Engineer: The target is a DUF2007 domain-containing protein from Streptomyces: MATTHEPQEADPYMATETLRAALGEAGIIFPSLGVDFGSPYLGLVQLGCVRADVAIRLAEHLRRGGPRSGQ

The starting antibody Fv is: VH: QVQLVQSGAEVKKPGASVKVSCKASGYTFTRSAIHWVRQAPGQGLEWMGNISPDNGNTNYAEKFKNRVTMTRDTSISTAYMELSRLRSDDTAVYYCARLDFPGTTDYWGQGTLVTVSS VL: DIVMTQSPLSLPVTPGEPASISCRSSQNLDYGDRKRAVEWYLQKPGQSPQLLIYKASNRFSGVPDRFSGSGSGTDFTLKISRVEAEDVGVYYCFQVLETPFTFGQGTKVEIK

Computed backbone of the complex, before any changes:
């Protein structure tokens, strides 16, 4: 029996790998994607910098994938 | 069975550079950062910086920022620390240590003695 | 840089008796999620450091329950409820709130 119903803290390495795979399905690469080890207890994922055209492609992909996006 | 195995002891002259290696085994190398920590004879521990093997990102202590370079080769699961323009007060044991989620440094290399003398 | 100040710097103990080591930081070490960014290490003579406590109070795997950590904000304590001969060495506190990460000066625990 669990002692609490709070969500487990996400593993930032697993979150990084999950995001990398999803970006790869869209043909998108974040070159500096990784866990942030400057503040280790925060569990942060560093997204890094991307080219502007990559950011636009990501934005377009996200809008197409939304629950009520169409067309 | 996580292991961090460091390169052997080195003797250097002032003004030279030294590059210490740290070969990791027993875990997914790109999952965890590597800290570098040094200890001068009879002194305490001093954090120098860390590197994420996944993307090569580094965090350096300001004291070393102009003289230290931390790199890695993921194909051989090895991290490196290079310290340039050595002086006698750089004589120390240099350790690598694994930083894993949730942010603990749980395994240490055996240490590498670097002696800087004229 | 965050300064970590340990007290005492030398701690002679009798086996079987308690020991207590204080660490004070120059800045608050609490993250906003009740995560204290403090770790405790033991370096036994001739060995590499080993992790004892993380997040101020969590014992690392395999560390005996005679070791406990406590504190928040700027004041942190490591306690050994009954010192054993194998516990001799130098104890360090270590902050991981922000770079550069910093150690305390160390507390040498030895059997008297």
């Amino acid at each position: 029996m669990a002692t609490t119903h709070e969500p487990q803290e996400a593993d930032p390495y697993m979150a990084t790998e999950t995001l990398r795979a999803a970006l790869g399905e869209a043909g998108i690469i974040f070159p500096s994607l990784g866990v942030d080890f400057g503040s280790p207890y925060l569990g942060l994922v560093q997204l890094g910098c991307v080219r502007a055209d990559v950011a636009i492609r990501l934005a377009e992909h996200l809008r197409r994938g939304g629950p009520r996006s169409g067309q | 069975q996580v292991q961090l195995v460091q390169s052997g002891a080195e003797v250097k002259k002032p003004g030279a550079s030294v590059k210490v290696s740290c070969k990791a085994s027993g875990y997914t190398f790109t999952r965890s950062a590597i800290h570098w920590v040094r200890q001068a004879p009879g002194q305490g521990l001093e954090w120098m910086g860390n590197i994420s093997p996944d993307n090569g990102n580094t965090n350096y202590a300001e004291k070393f920022k102009n003289r230290v370079t931390m790199t890695r080769d993921t194909s051989i699961s090895t991290a490196y620390m290079e310290l340039s323009r050595l002086r006698s007060d750089d004589t120390a044991v240099y350790y690598c240590a694994r930083l894993d989620f949730p942010g603990t440094t749980d395994y240490w290399g055996q240490g590498t003695l670097v002696t800087v003398s004229s | 840089d965050i300064v970590m100040t340990q007290s005492p710097l030398s701690l002679p103990v009798t086996p079987g008796e308690p020991a207590s080591i204080s660490c004070r930081s120059s800045q608050n070490l609490d993250y906003g999620d009740r995560k204290r960014a403090v770790e405790w290490y033991l370096q036994k003579p001739g060995q590499s450091p080993q992790l004892l406590i993380y997040k101020a109070s969590n014992r690392f795997s395999g560390v005996p329950d005679r070791f406990s950590g406590s504190g928040s904000g700027t004041d942190f304590t490591l306690k050994i409820s009954r010192v054993e001969a194998e516990d001799v060495g130098v104890y360090y506190c270590f902050q991981v709130l922000e770079t550069p990460f910093t150690f305390g000066q160390g507390t040498k625990v030895e059997i008297k």

Where do they meet?

Analyst: All structures and effects here are computed, not measured. H: and L: mark the heavy and light chains, each numbered sequentially, and target residues have no prefix.

The site centres on a target loop. Heavy CDR1 and CDR2 meet F37, while the light chain surrounds G38, P40 and Y41. Nearby, H:R31, H:D54 and L:K35 form salt bridges with D11, R20 and E9, respectively. Each mutant is compared with the reference, the best design so far.

Engineer: Tell me whether H:F101Y/L:K35D raises binding.

Analyst: It doesn't; it lowers predicted binding. The tyrosine hydrogen-bonds to E9, but the lysine's salt bridge to E9 disappears. Aspartate probably suits this acidic neighbour poorly.

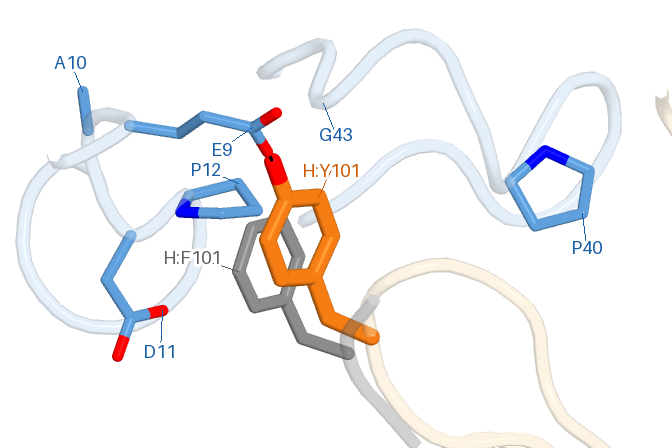
H:F101Y near E9, D11 and P12, with the old side chain gray, the new one orange and target residues blue. The close-ups each come from a single predicted structure, whose polar contacts are dashed; only those that persist from model to model count as bonds in the text.

Engineer: Would H:N50D/L:A37V/L:Y54W bind any differently from the reference?

Analyst: Yes, more weakly, as modelled. Both light-chain replacements settle against Y41, but L:Y31 loses touch with it. The hydrogen bond from H:N50 to the F37 backbone also goes, perhaps because aspartate lacks the amide's donor group.

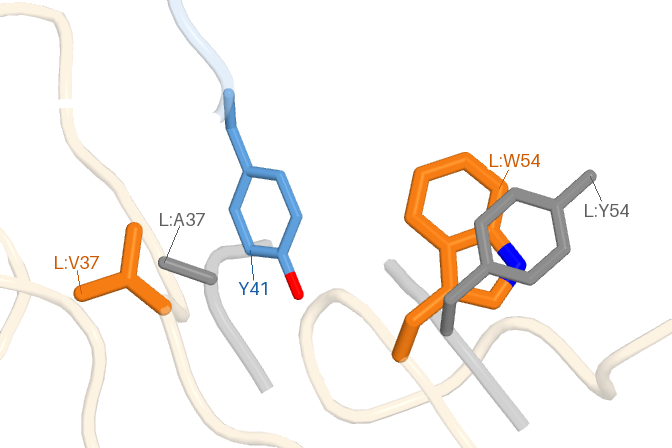
L:A37V/L:Y54W beside Y41.

Engineer: Any binding benefit from H:D54Y/H:P102F/L:A37I?

Analyst: No predicted benefit, no harm. H:Y54 trades the R20 salt bridge and an unfavourable charge near E17 for hydrogen bonds to both. L:I37 rests against Y41, while H:F102 only grazes the loop. Losses elsewhere, including the E9 salt bridge, may offset the gains.

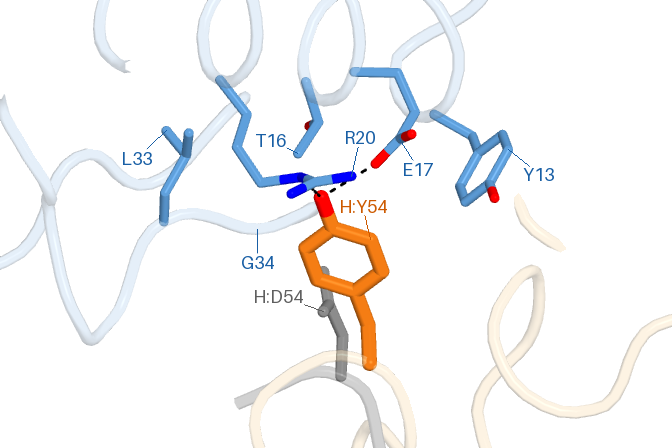
H:D54Y among Y13, T16, E17 and R20.

Engineer: I'm worried H:N57F/L:T99D might wreck binding. Should I be?

Analyst: Yes, binding is predicted to worsen. In the reference, H:N57 hydrogen-bonds to Q46 and L:T99 lies against G38. The mutant cannot be placed reliably, so its contacts offer no explanation.

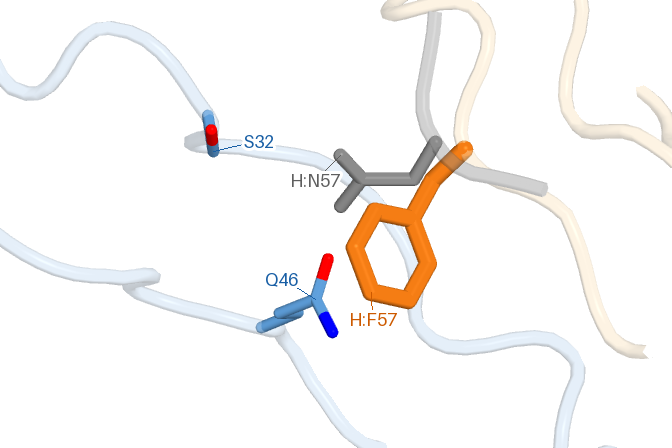
H:N57F near target S32 and Q46.

Engineer: Does H:S32I/L:T99S raise binding?

Analyst: It doesn't; computed binding falls. H:S32 only skims F37, and L:T99 touches G38. The mutant's position is too uncertain to show why it suffers.

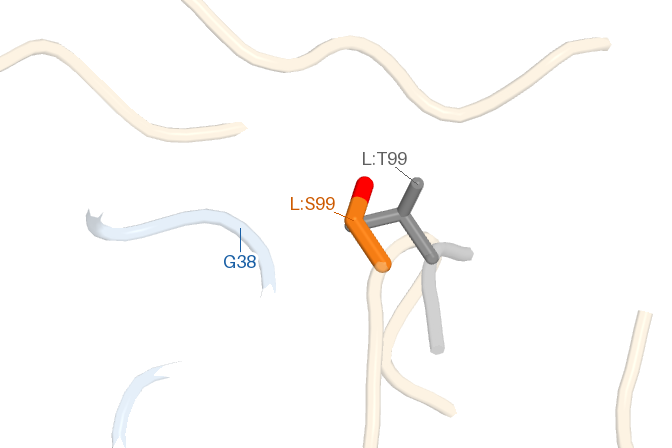
L:T99S beside G38.

Engineer: Would H:S52N/L:E98N change how the antibody binds?

Analyst: Yes, it is predicted to bind more strongly. H:N52 keeps the F37 contact and adds a hydrogen bond to the V35 backbone, plausibly because asparagine reaches farther than serine. L:N98 stays peripheral, near G38 and S39, though removing a negative charge could help too. Both replacements enter the reference.

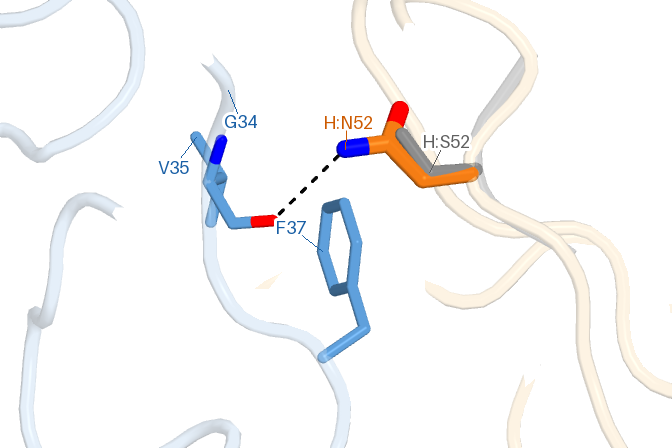
H:S52N with G34, V35 and F37.

Engineer: Any gain from L:V96L/L:T99A?

Analyst: Yes, a predicted benefit. Leucine maintains contact with Y41, and L:A99 adds a backbone-to-backbone hydrogen bond with G38. Its smaller side chain may let the main chains approach. Nearby, the H:G103 backbone gains a hydrogen bond to Y41, while L:K35 loses its bond to that residue's backbone. This pair also carries forward.

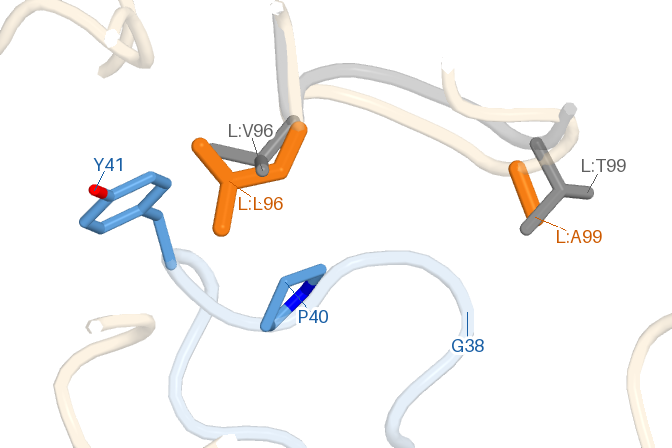
L:V96L/L:T99A along G38, P40 and Y41.

Engineer: Should I worry that H:S32L/H:N55Y spoils binding?

Analyst: Yes, binding is predicted to worsen sharply. H:L32 remains marginal at F37. H:Y55 still touches target S32 but loses asparagine's hydrogen bond to its backbone and the L33 contact, which is the likelier problem. The bond between H:G103 and Y41 goes too.

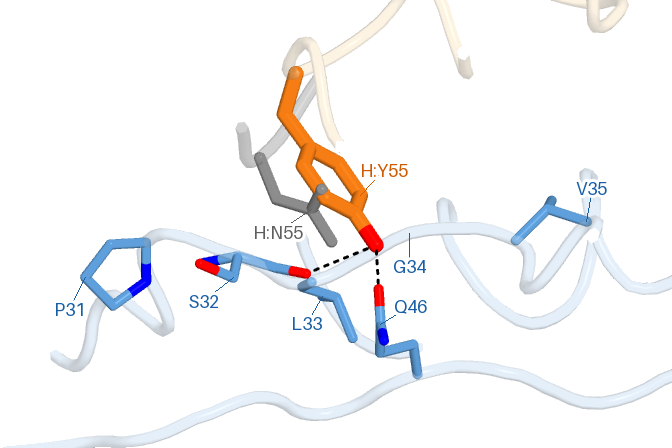
H:N55Y near target S32, L33 and G34.

Engineer: Say whether H:S32Y/H:F101V raises binding.

Analyst: It doesn't; predicted binding is flat. H:Y32 hardly engages F37, and valine exchanges phenylalanine's P12 contact for P40 and Y41. H:L99 loses F37, and H:G103 its Y41 bond. The ring at H:101 seems dispensable.

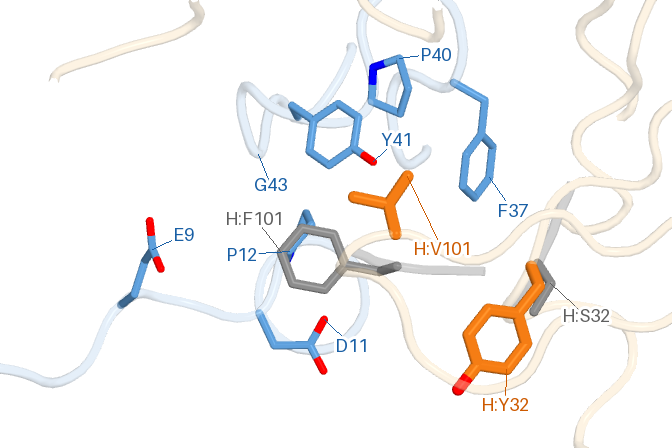
H:S32Y/H:F101V with P12, F37, P40 and Y41.

Engineer: Would H:N55Y/H:N57M/L:K55W bind differently from the reference?

Analyst: Yes, far more weakly in the prediction. It removes the amides that bond to Q46 and the target S32 backbone, plus a lysine lying against Y41. Those losses may matter, but no dependable arrangement emerges for the mutant.

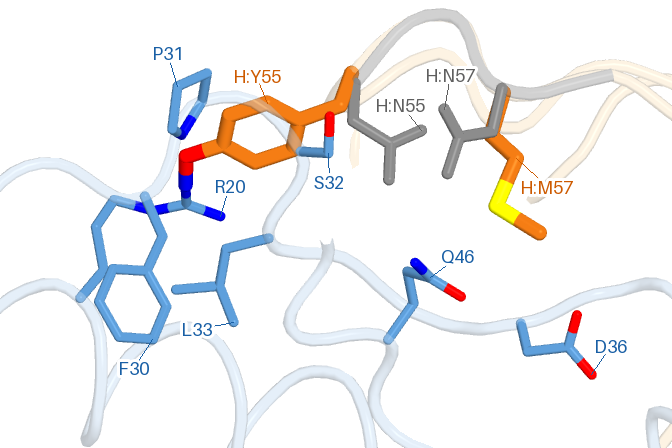
H:N55Y/H:N57M near target S32, L33 and Q46.

Engineer: Any benefit from H:N55H/H:P102I/L:R36F?

Analyst: None. It's a large predicted liability. Histidine lies along target S32 through G34 without asparagine's backbone hydrogen bond. H:I102 stays marginal, and L:F36 loses arginine's faint Y41 contact. This again suggests that touching the loop cannot substitute for bonding to it.

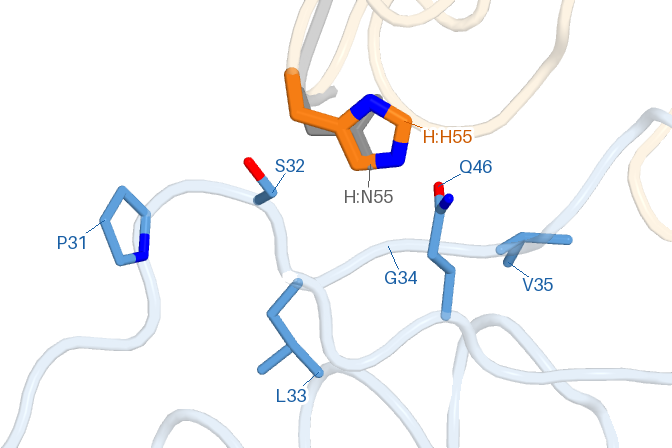
H:N55H alongside target S32, L33 and G34.

Engineer: I'm uneasy about H:P102Y/L:A99I/L:F101L. Should I be?

Analyst: Yes, expected binding is much worse. H:Y102 reaches target H5 and Q8, but L:I99 loses the G38 backbone bond, and L:L101 keeps P40 while giving up G38. The D11 salt bridge also disappears. A poorer fit around glycine is one plausible cause.

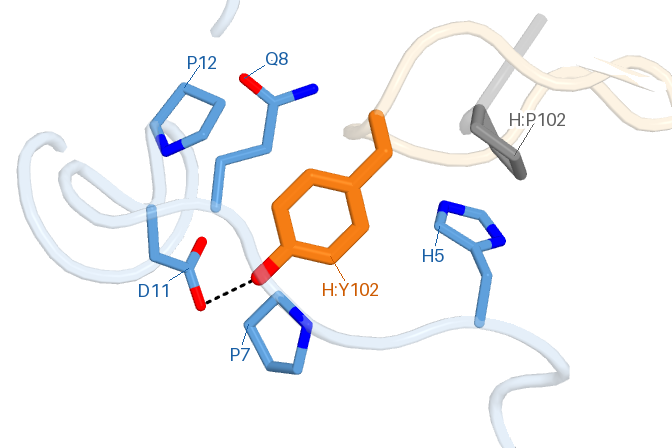
H:P102Y near target H5, P7 and Q8.

Engineer: Does H:T30S/L:F101V improve binding?

Analyst: It doesn't; modelled binding drops steeply. Serine gains a hydrogen bond to Y13, but valine scarcely reaches P40, where phenylalanine covers both G38 and P40. H:N55 also releases target S32. Losing the broad ring may unseat the loop, although the replacements aren't separated.

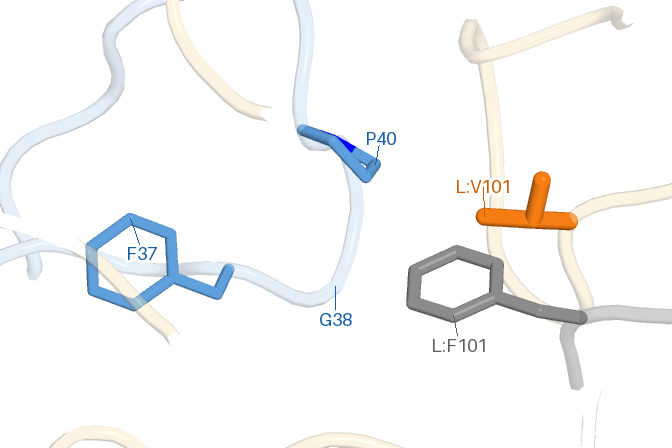
L:F101V with F37, G38 and P40.

Engineer: Would H:N50T/H:D54P make a difference?

Analyst: Yes, much weaker predicted binding. Threonine touches F37 without the backbone hydrogen bond, and proline trades the R20 salt bridge for contact with Y13. H:N55 and H:N57 lose their hydrogen bonds too, suggesting that heavy CDR2 shifts.

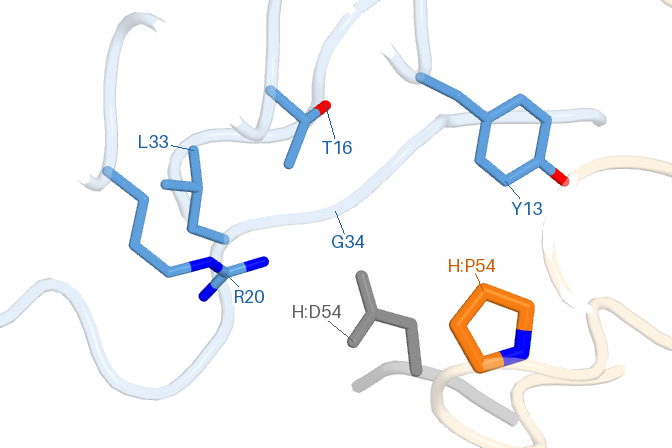
H:D54P near Y13, T16 and R20.

Engineer: Any advantage in H:R31E/H:P102Y/L:A99G?

Analyst: None. It's a major computed liability. H:E31 retains Y13 but cannot pair with the like-charged D11. L:G99 loses the G38 backbone bond, perhaps through added flexibility, and L:N98 loses a bond to S39. H:Y102 reaches target H5, apparently without compensating.

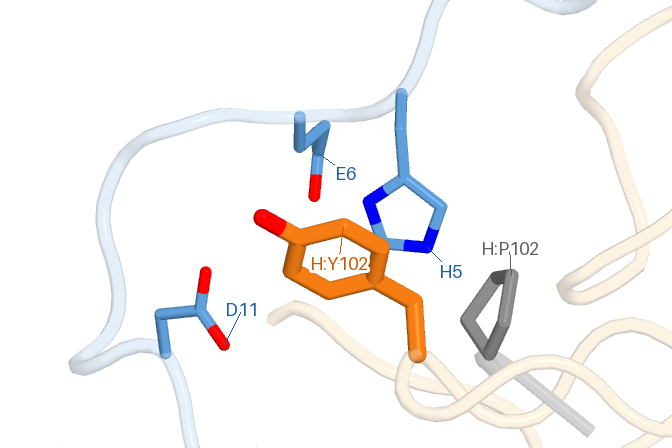
H:P102Y with target H5, E6 and D11.

Engineer: I'm worried H:F101V/H:P102M/L:Y31V might damage binding. Should I be?

Analyst: No, it is predicted to enhance it, so this becomes the reference. H:V101 keeps P12 and adds Y13 and V35. H:M102 lies against E9, whereas proline only brushes P40 and Y41. L:V31 retains Y41, L:K35 regains its Y41 backbone bond and L:L96 gains P40, though H:G103 loses its Y41 bond. Smaller side chains may allow closer seating, but H:F101V also appears in a neutral mutant, so the credit belongs to the combination.

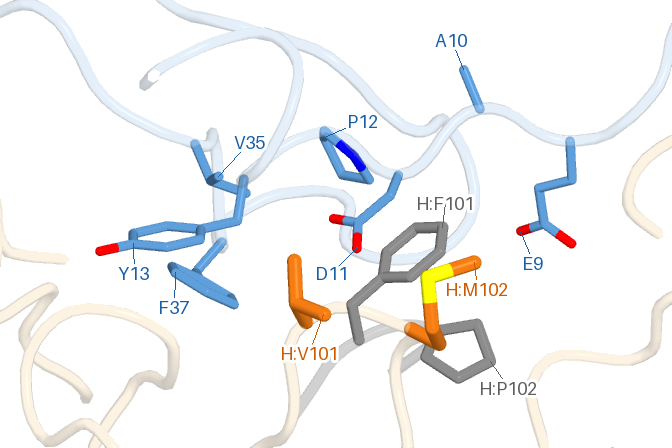
H:F101V/H:P102M among E9, P12, Y13 and V35.

Engineer: Which design is best overall?

Analyst: The one carrying H:S52N/H:F101V/H:P102M and L:Y31V/L:V96L/L:E98N/L:T99A. Its predicted binding is far better than the starting design's, and its interface is modelled with confidence.

Its sequence is: VH: QVQLVQSGAEVKKPGASVKVSCKASGYTFTRSAIHWVRQAPGQGLEWMGNINPDNGNTNYAEKFKNRVTMTRDTSISTAYMELSRLRSDDTAVYYCARLDVMGTTDYWGQGTLVTVSS VL: DIVMTQSPLSLPVTPGEPASISCRSSQNLDVGDRKRAVEWYLQKPGQSPQLLIYKASNRFSGVPDRFSGSGSGTDFTLKISRVEAEDVGVYYCFQLLNAPFTFGQGTKVEIK

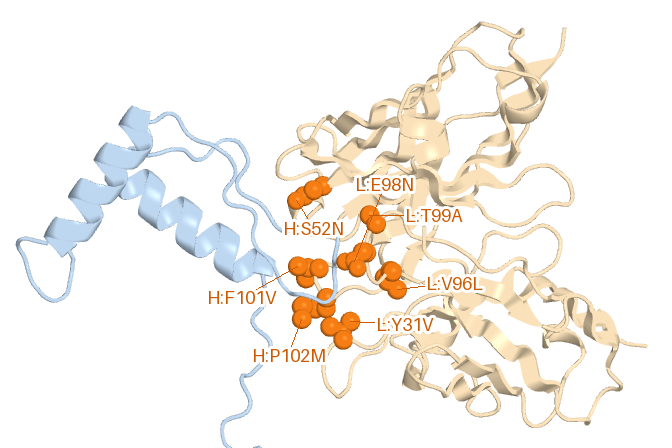
The final complex, with the target pale blue, the binder pale orange and side chains that differ from the start as orange spheres.

Engineer: So what does this target want from a binder?

Analyst: The predictions favor hydrogen bonds to its loop backbone. Asparagines at H:50, H:52 and H:55 engage the main chain of target F37, V35 and S32, while H:N57 holds Q46. Around G38 and P40, they favor alanine at L:99 and phenylalanine at L:101. Aliphatic side chains suit L:31 and L:96 beside Y41, together with valine at H:101 and methionine at H:102. Positive charges at H:31, L:34 and L:35 complement D11, E6 and E9, and H:D54 pairs with R20.

They disfavor mutants that put rings in place of the CDR2 asparagines, introduce proline at H:54, reverse the charge at H:31 or L:35, or shrink L:F101. Because the replacements come in groups, these individual preferences are inferences. Across the predictions, extra surface contact rarely makes up for lost backbone hydrogen bonds.